# Editing a helical minibinder against a bacterial DUF4242 protein

The target, a bacterial DUF4242 domain-containing protein: MPTYVIEREINGIGDSSAEQLKAISQSSCNVLNKFGSDIKWNHSYVTGDKIYCVYDAPSEELIREHARQGGFPANSISKVASIISPATAE

The starting design, a 67-residue minibinder: SAALKAQFLGMMPDNFREQEADVKRRLREEKEEGEDEELEEALERELKEAPKLFALNYSIIKKAFSQ

Modelled complex:
């Protein structure tokens, strides 16, 4: 199943408390329950004004539908072609 | 912050209204042109259940960002 990186522009999101991030995560999980095994949320990186979400999904359209139901922006959706690291230099 | 709270509490109802409008449009099209009673019933069920999901998530977010 393909992996996608979704960029979500949310001004000031990096200032969120642990309790606020928990609430955001719970909201996302409530939406994910409607998709079952068709979408897998791996993790997200929360920066100052943007969240980078890493999802496994069969298509970009399903990721856009999840975003619509969750009420979160999906400003950019990028299909992962490959992953590189220091290990790939060996 | 007050700006982040306003952003979430404004964004979520707007997105819900857009989603609800789409379901209503699809239901109307199926009733007028479709012959798939199972799809029609699924769309009606979605329209009935979607407010519950929204209310749950809105409450969770509102509580966390109102402190």
């Amino acid at each position: 199943m393909p992996t996608y990186v979704i960029e979500r522009e949310i001004n000031g999101i990096g200032d969120s408390s642990a309790e606020q991030l928990k609430a955001i995560s719970q909201s996302s999980c409530n939406v994910l329950n409607k998709f079952g095994s068709d979408i897998k949320w791996n993790h997200s990186y929360v920066t100052g004004d943007k969240i980078y979400c890493v999802y496994d999904a069969p298509s970009e359209e399903l990721i856009r539908e999840h975003a619509r139901q969750g009420g979160f922006p999906a400003n950019s959706i990028s299909k992962v072609a490959s992953i590189i690291s220091p290990a790939t230099a060996e | 912050s007050a700006a982040l709270k306003a952003q979430f509490l404004g964004m979520m109802p707007d997105n819900f209204r857009e989603q609800e409008a789409d379901v209503k449009r699809r239901l109307r099209e199926e009733k007028e042109e479709g012959e798939d009673e199972e799809l029609e019933e699924a769309l009606e069920r979605e329209l009935k259940e979607a407010p519950k999901l929204f209310a749950l998530n809105y409450s969770i977010i509102k509580k966390a960002f109102s402190q």

The site on the target includes a helix bearing Gln20, Ala23, Ile24, Ser27, Asn30 and Lys34, which the binder's second helix lies along. The binder's first helix faces the target loop from Ile10 to Ile13 and another stretch, where helical Glu65, Arg68 and Gln69 lead into a loop containing Gly71, Phe72 and Pro73.

Each trial edits the best design so far, called the template, and is compared with it. All structures and outcomes here are computed predictions, untested by experiment.

## Trial 1: Gln7 to Tyr

Gln7, in the binder's first helix, rests on target Ile10 and hydrogen-bonds to the backbone of Asn11. With Tyr here, predicted affinity holds steady. The tyrosine reaches instead to target Pro73 and bonds to the Gly71 backbone, while binder Met11 and Asn15 lose their packing on that loop. Gains and losses seem to cancel, and Gln7 stays.

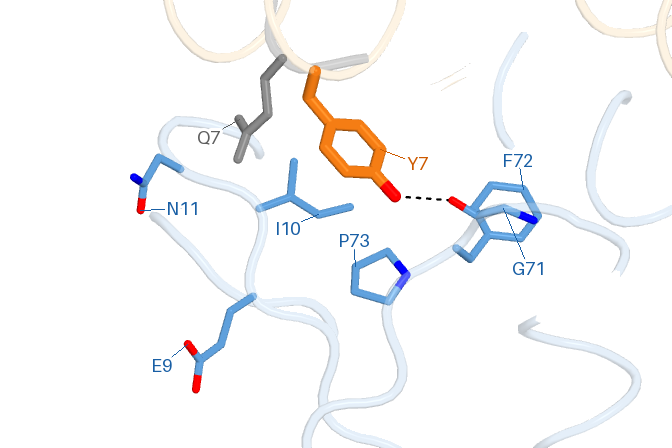
Gln7 to Tyr, with the old side chain gray, the new one orange and target residues, including Ile10, Asn11, Gly71 and Pro73, blue. Only one of the repeated predictions is pictured each time, with dashes for its possible hydrogen bonds; the text follows the consensus of the predictions, so the two can differ.

## Trial 2: Asn57 to Tyr and Ala64 to Asn

In the binder's second helix, Asn57 hydrogen-bonds to target Ser27 and Asn30, while Ala64 lies against target Gln20 with a backbone hydrogen bond. The predicted effect of these edits on binding is a large reduction. The variant cannot be placed reliably on the target. Either larger side chain may crowd the interface, but their effects cannot be separated.

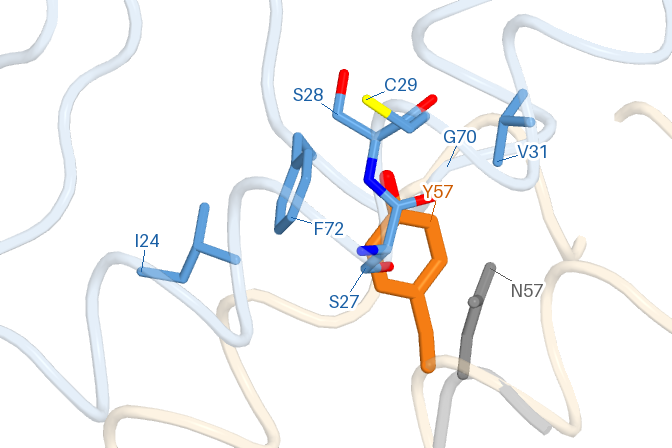
Asn57 to Tyr, overlaid on the template's pose, near target Ile24, Ser27, Val31 and Phe72.

## Trial 3: Glu46 to Thr

Glu46, in the binder's second helix, forms a salt bridge with target Lys34. The Thr variant's predicted affinity comes out far behind the template's. No dependable binding arrangement emerges. Threonine is short and uncharged, so losing the salt bridge is the likely cause.

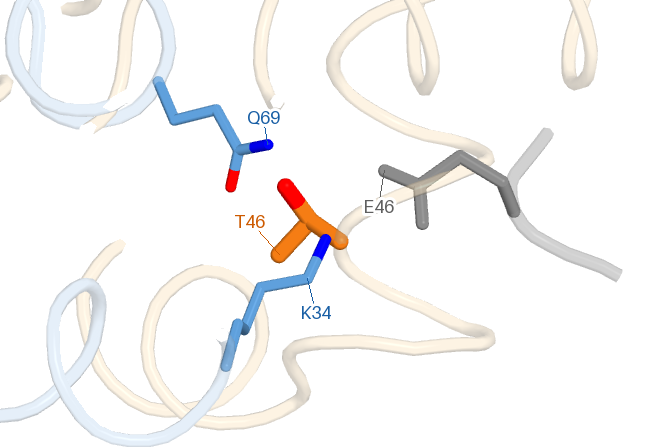
Glu46 to Thr, overlaid on the template's pose, near target Lys34 and Gln69.

## Trial 4: Glu46 to Ile and Gln67 to Ser

Binder Glu46, the partner of target Lys34, now changes along with the binder's terminal Gln67, which has no lasting contact. Under these edits, predicted affinity drops sharply. The binder's placement is again uncertain. The edits are not separated here, but isoleucine, like threonine, cannot pair with a lysine's charge.

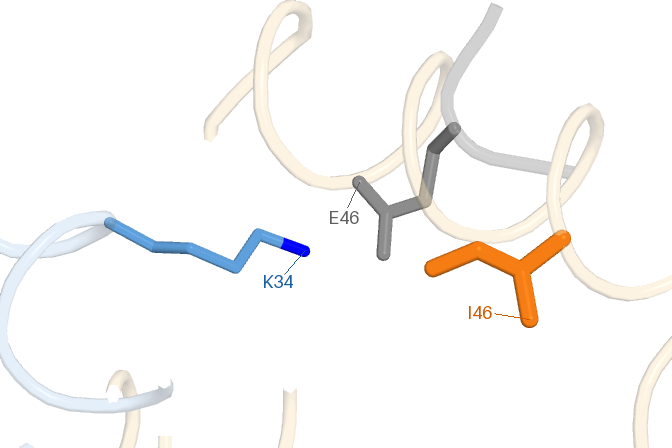
Glu46 to Ile, overlaid on the template's pose, beside target Lys34.

## Trial 5: Leu4 to Gln and Leu53 to Gln

Binder Leu4, in the first helix, covers target Gly12 and Ile13; binder Leu53, in the second, lies against target Asn30 and Lys34. The modelled effect on binding is a large reduction, with no trustworthy structure of the complex. Polar amides probably replace these nonpolar contacts poorly, though either edit could be responsible.

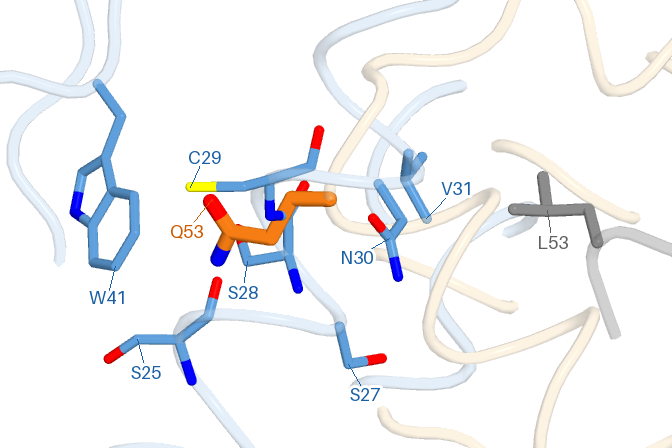
Leu53 to Gln, overlaid on the template's pose, near target Ser27, Asn30 and Val31.

## Trial 6: Leu56 to Glu

Leu56, in the binder's second helix, only grazes target Asn30. The Glu variant comes out behind the template in predicted affinity, and its position on the target is unresolved. Such a faint contact does not explain the loss, although a charge at the interface rim may be unwelcome.

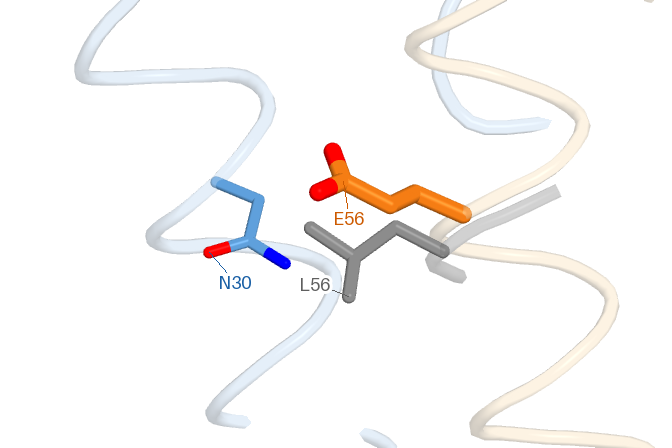
Leu56 to Glu beside target Asn30.

## Trial 7: Gln19 to His

Gln19, in the binder's first helix, leans on target Gln69. Under the edit to His, predicted affinity goes up. Histidine keeps that contact, and binder Gln7 adds packing against target Asn11. The flat, less flexible ring may fit better, though the contacts offer little explanation. His19 joins the template.

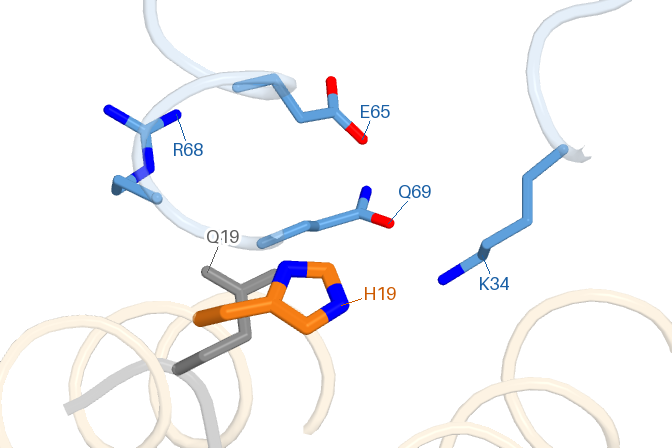
Gln19 to His among target Lys34, Glu65, Arg68 and Gln69.

## Trial 8: Phe8 to Ile

Phe8, in the binder's first helix, sits in a hydrophobic patch formed by target Ile10, Ile13, Ile24 and Phe72. The computed effect of Ile on binding is an improvement. Isoleucine retains only Ile10 and Phe72 of that patch, while binder Gln7 gains packing on target Ile10. A smaller side chain may let the helix settle more comfortably. Ile8 is carried forward.

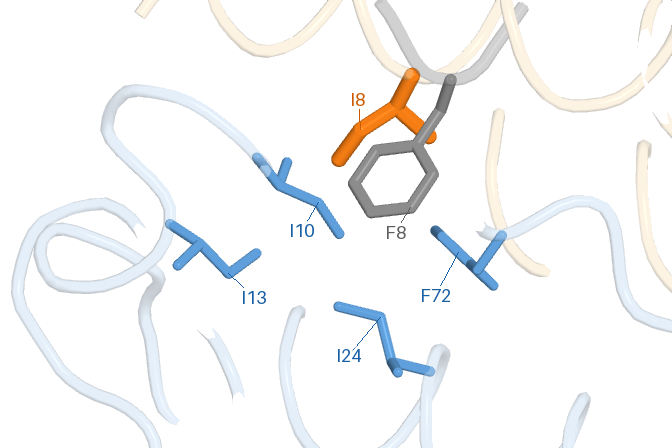
Phe8 to Ile among target Ile10, Ile13, Ile24 and Phe72.

## Trial 9: Arg26 to Tyr

Arg26, in the binder's first helix, just brushes target Glu65. The Tyr variant's predicted affinity falls far behind the template's, and no reliable complex results. Arginine may offset the negative charge around that glutamate, but its direct contact is too slight to explain the drop.

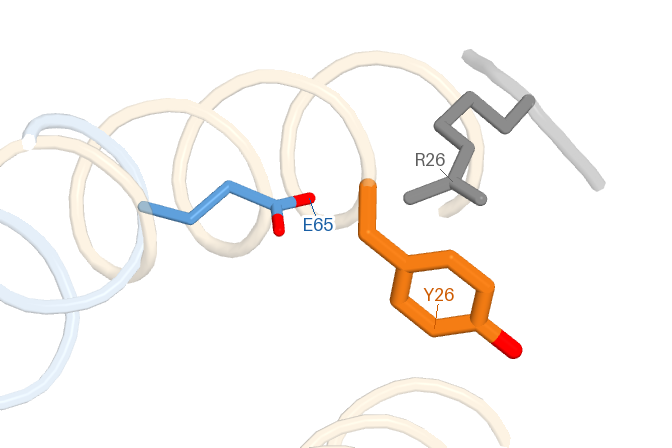
Arg26 to Tyr, overlaid on the template's pose, near target Glu65.

## Trial 10: Lys63 to Glu

Lys63, in the binder's second helix, has no consistent partner on the target. Under this charge reversal, predicted affinity is essentially unchanged. Glutamate finds no partner either, probably because the position faces solvent. The template keeps Lys63.

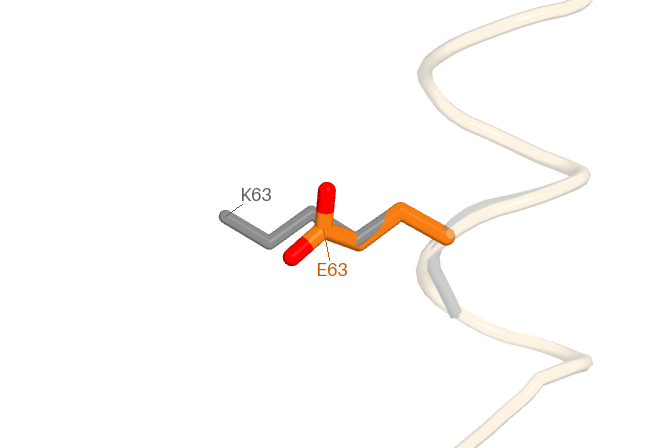
Lys63 to Glu, with no target residue near enough to draw.

## Trial 11: Gln67 to Ser

In the current template, the binder's terminal Gln67 lightly touches target Glu19. The expected effect of Ser on binding is neutral. Serine makes no lasting contact and is not adopted. Its harmlessness here points to Glu46 to Ile as the cause of the loss in trial 4.

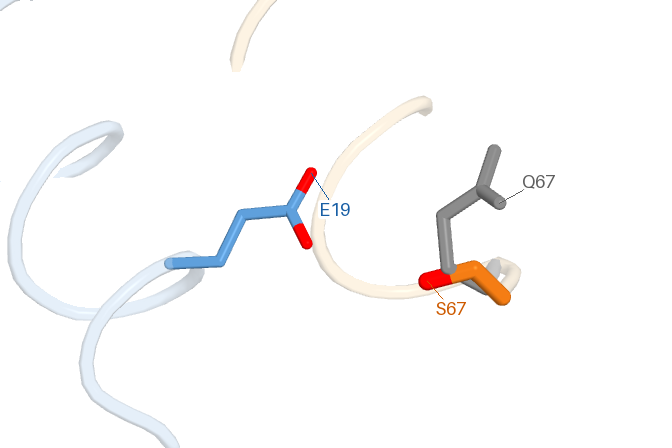
Gln67 to Ser near target Glu19.

## Trial 12: Asn15 to Met and Glu30 to Ala

Both positions lie in the binder's first helix. Asn15 touches target Arg68 and Gly71, hydrogen-bonding to the latter's backbone, while binder Glu30 has no regular contact. The double variant comes out ahead in predicted affinity.

Met15 gives up the hydrogen bond but spreads across target Ala67, Arg68, Gly71, Phe72 and Pro73; binder Ala30 stays clear of the target. Broader packing is a plausible reason, though neither edit is tested alone. Both enter the template.

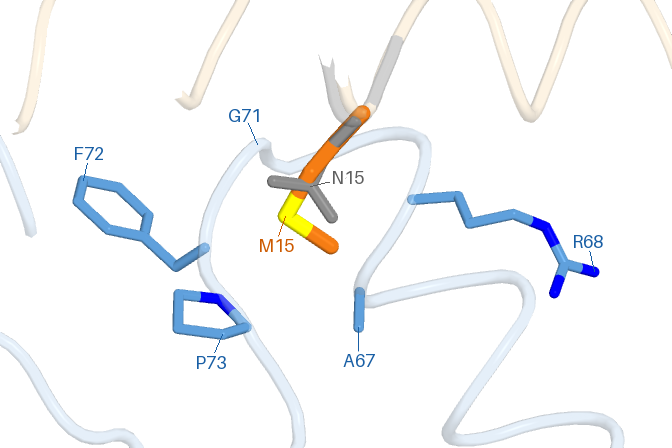
Asn15 to Met against target Ala67, Arg68, Gly71, Phe72 and Pro73.

## Trial 13: Met11 to Leu and Met12 to Tyr

These neighbours in the binder's first helix rest on target Pro73 and Gly71, respectively. Under the two edits, predicted affinity goes down. Leu11 still meets target Pro73, and Tyr12 lies along target Gly70 to Phe72, hydrogen-bonding to Ser27 and the Gly70 backbone.

Elsewhere, binder Gln7 loses its packing on target Asn11, and binder Asp22 is no longer close to the like-charged target Glu65. Much of this looks favorable, so the contacts do not readily explain the outcome.

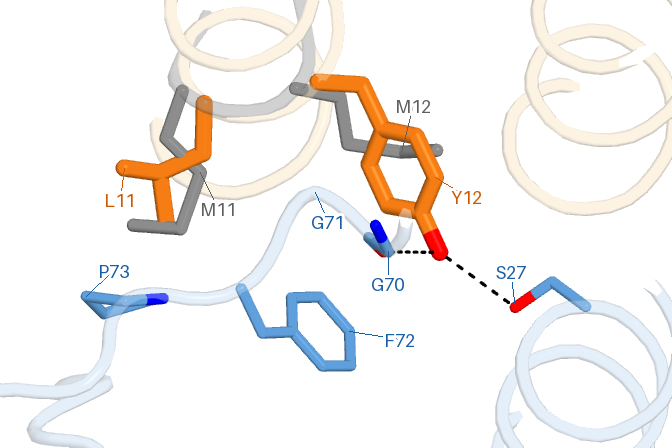
Met11 to Leu and Met12 to Tyr near target Ser27 and Gly70 through Pro73.

## Trial 14: His19 to Met and Ile60 to Phe

Binder His19 now contacts target Arg68 and Gln69, and Ile60, in the binder's second helix, sits on target Ala23. The predicted effect on binding is a large reduction.

Met19 keeps only target Arg68, and Phe60 merely skims target Ala23 and Asn30. Binder Asp22 loses a salt bridge to target Arg68, although binder Glu46 gains a hydrogen bond to target Gln69. Poorer packing and the lost bridge may both matter, and neither edit can be singled out.

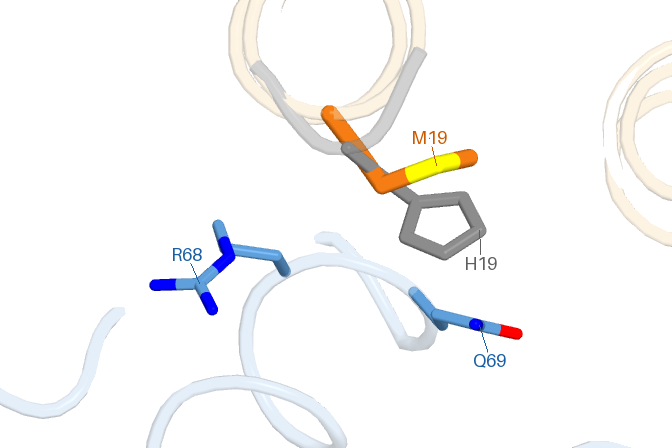
His19 to Met beside target Arg68 and Gln69.

## Trial 15: Leu4 to Phe

Binder Leu4 lies over target Gly12 and Ile13. The Phe variant's modelled affinity comes out behind the template's. The ring touches the same residues, and binder Met11 gains target Phe72, but binder Gln7 loses its packing on target Ile10 and Asn11. The added bulk may lever the helix away from that loop.

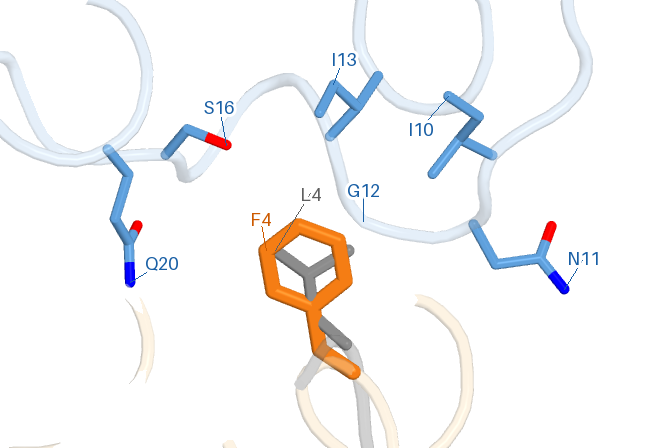
Leu4 to Phe near target Ile10, Asn11, Gly12 and Ile13.

## Trial 16: Leu56 to Thr

Binder Leu56 still makes only glancing contact with target Asn30. With Thr, predicted affinity holds steady. That contact lapses, as does the close approach of binder Asp22 to target Glu65. Leucine stays but seems dispensable, suggesting that trial 6 reflects a cost of adding glutamate.

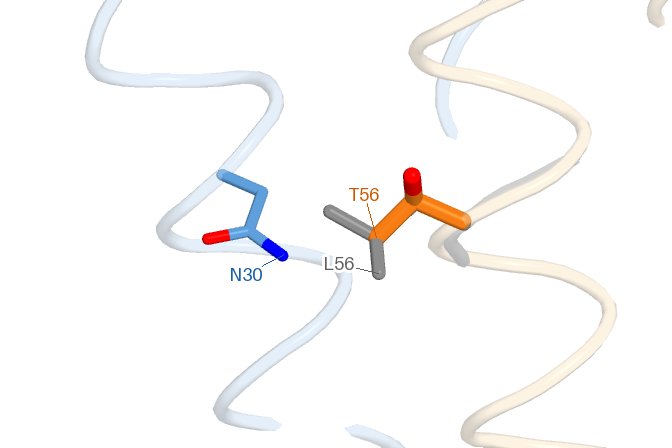
Leu56 to Thr beside target Asn30.

## Trial 17: Phe16 to Asp

Phe16, in the binder's first helix, scarcely reaches target Arg68. The computed effect of Asp on binding is neutral. Aspartate also only grazes the arginine, forming no salt bridge, while binder Met11 picks up target Phe72. The position is probably too peripheral to matter much, and Phe16 remains.

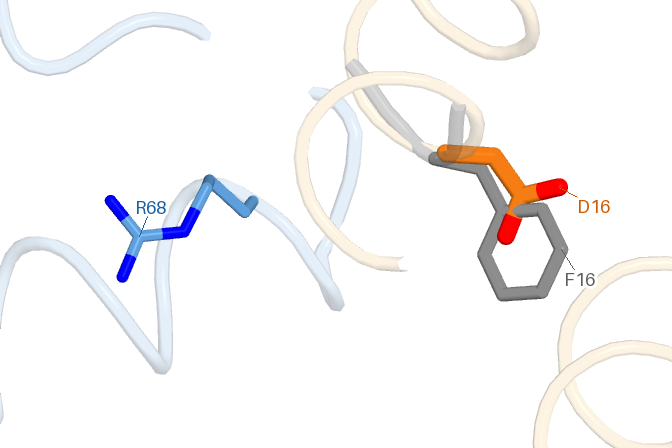
Phe16 to Asp near target Arg68.

## Trial 18: Ile61 to Phe

Ile61, in the binder's second helix, nestles against target Ala23, Ile24 and Ser27. The Phe variant comes out far behind in predicted affinity. The ring keeps those contacts and adds target Phe72, but binder Gln7 and His19 lose packing on target Asn11 and Arg68, respectively. It may act as a wedge that shifts the binder's other helix.

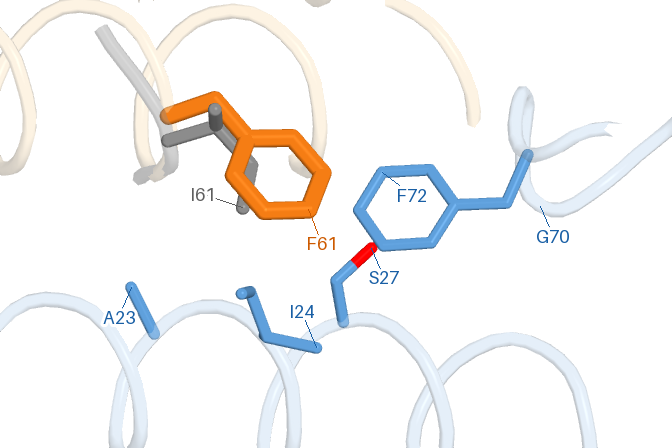
Ile61 to Phe among target Ala23, Ile24, Ser27 and Phe72.

## The best design and what the target wants

The best design carries Phe8 to Ile, Asn15 to Met, Gln19 to His and Glu30 to Ala. It is predicted to bind far better than the starting design, with a confidently modelled interface.

Its sequence: SAALKAQILGMMPDMFREHEADVKRRLREAKEEGEDEELEEALERELKEAPKLFALNYSIIKKAFSQ

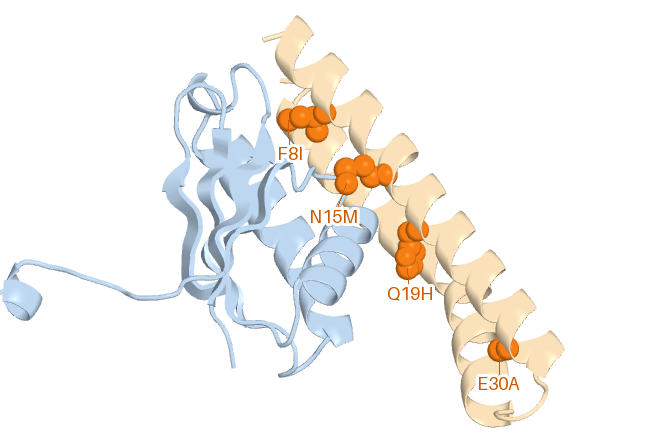
The whole final complex, with the target pale blue, the binder pale orange and side chains that differ from the start as orange spheres.

On the binder's first helix, the predictions favor aliphatic side chains against the target's loops: Leu4 on Gly12 and Ile13, and Ile8 on Ile10 and Phe72. Binder Met11, Met12 and Met15 cover the region around target Gly71 and Pro73, although Met15 is only tested together with Ala30. Further along, the preferred surface turns polar, with binder His19 against target Arg68 and Gln69, binder Asp22 paired with that arginine, and binder Arg26 retained.

On the second helix, the predictions favor an acidic Glu46 opposite target Lys34, with nonpolar binder Leu53 against the same lysine. They also favor keeping binder Asn57 for hydrogen bonds to target Ser27 and Asn30, and compact Ile60, Ile61 and Ala64 along the target helix, beside binder Phe65. Support for positions 53, 57, 60 and 64 comes only from paired edits.

The predictions argue against phenylalanine at binder positions 4, 8 and 61, tyrosine at 26, glutamate at 56 and removing the charge at 46. Peripheral positions 16, 63 and 67 tolerate the edits tried. Overall, they favor side chains sized to let both helices sit against the target together, even where a larger residue would touch more of it.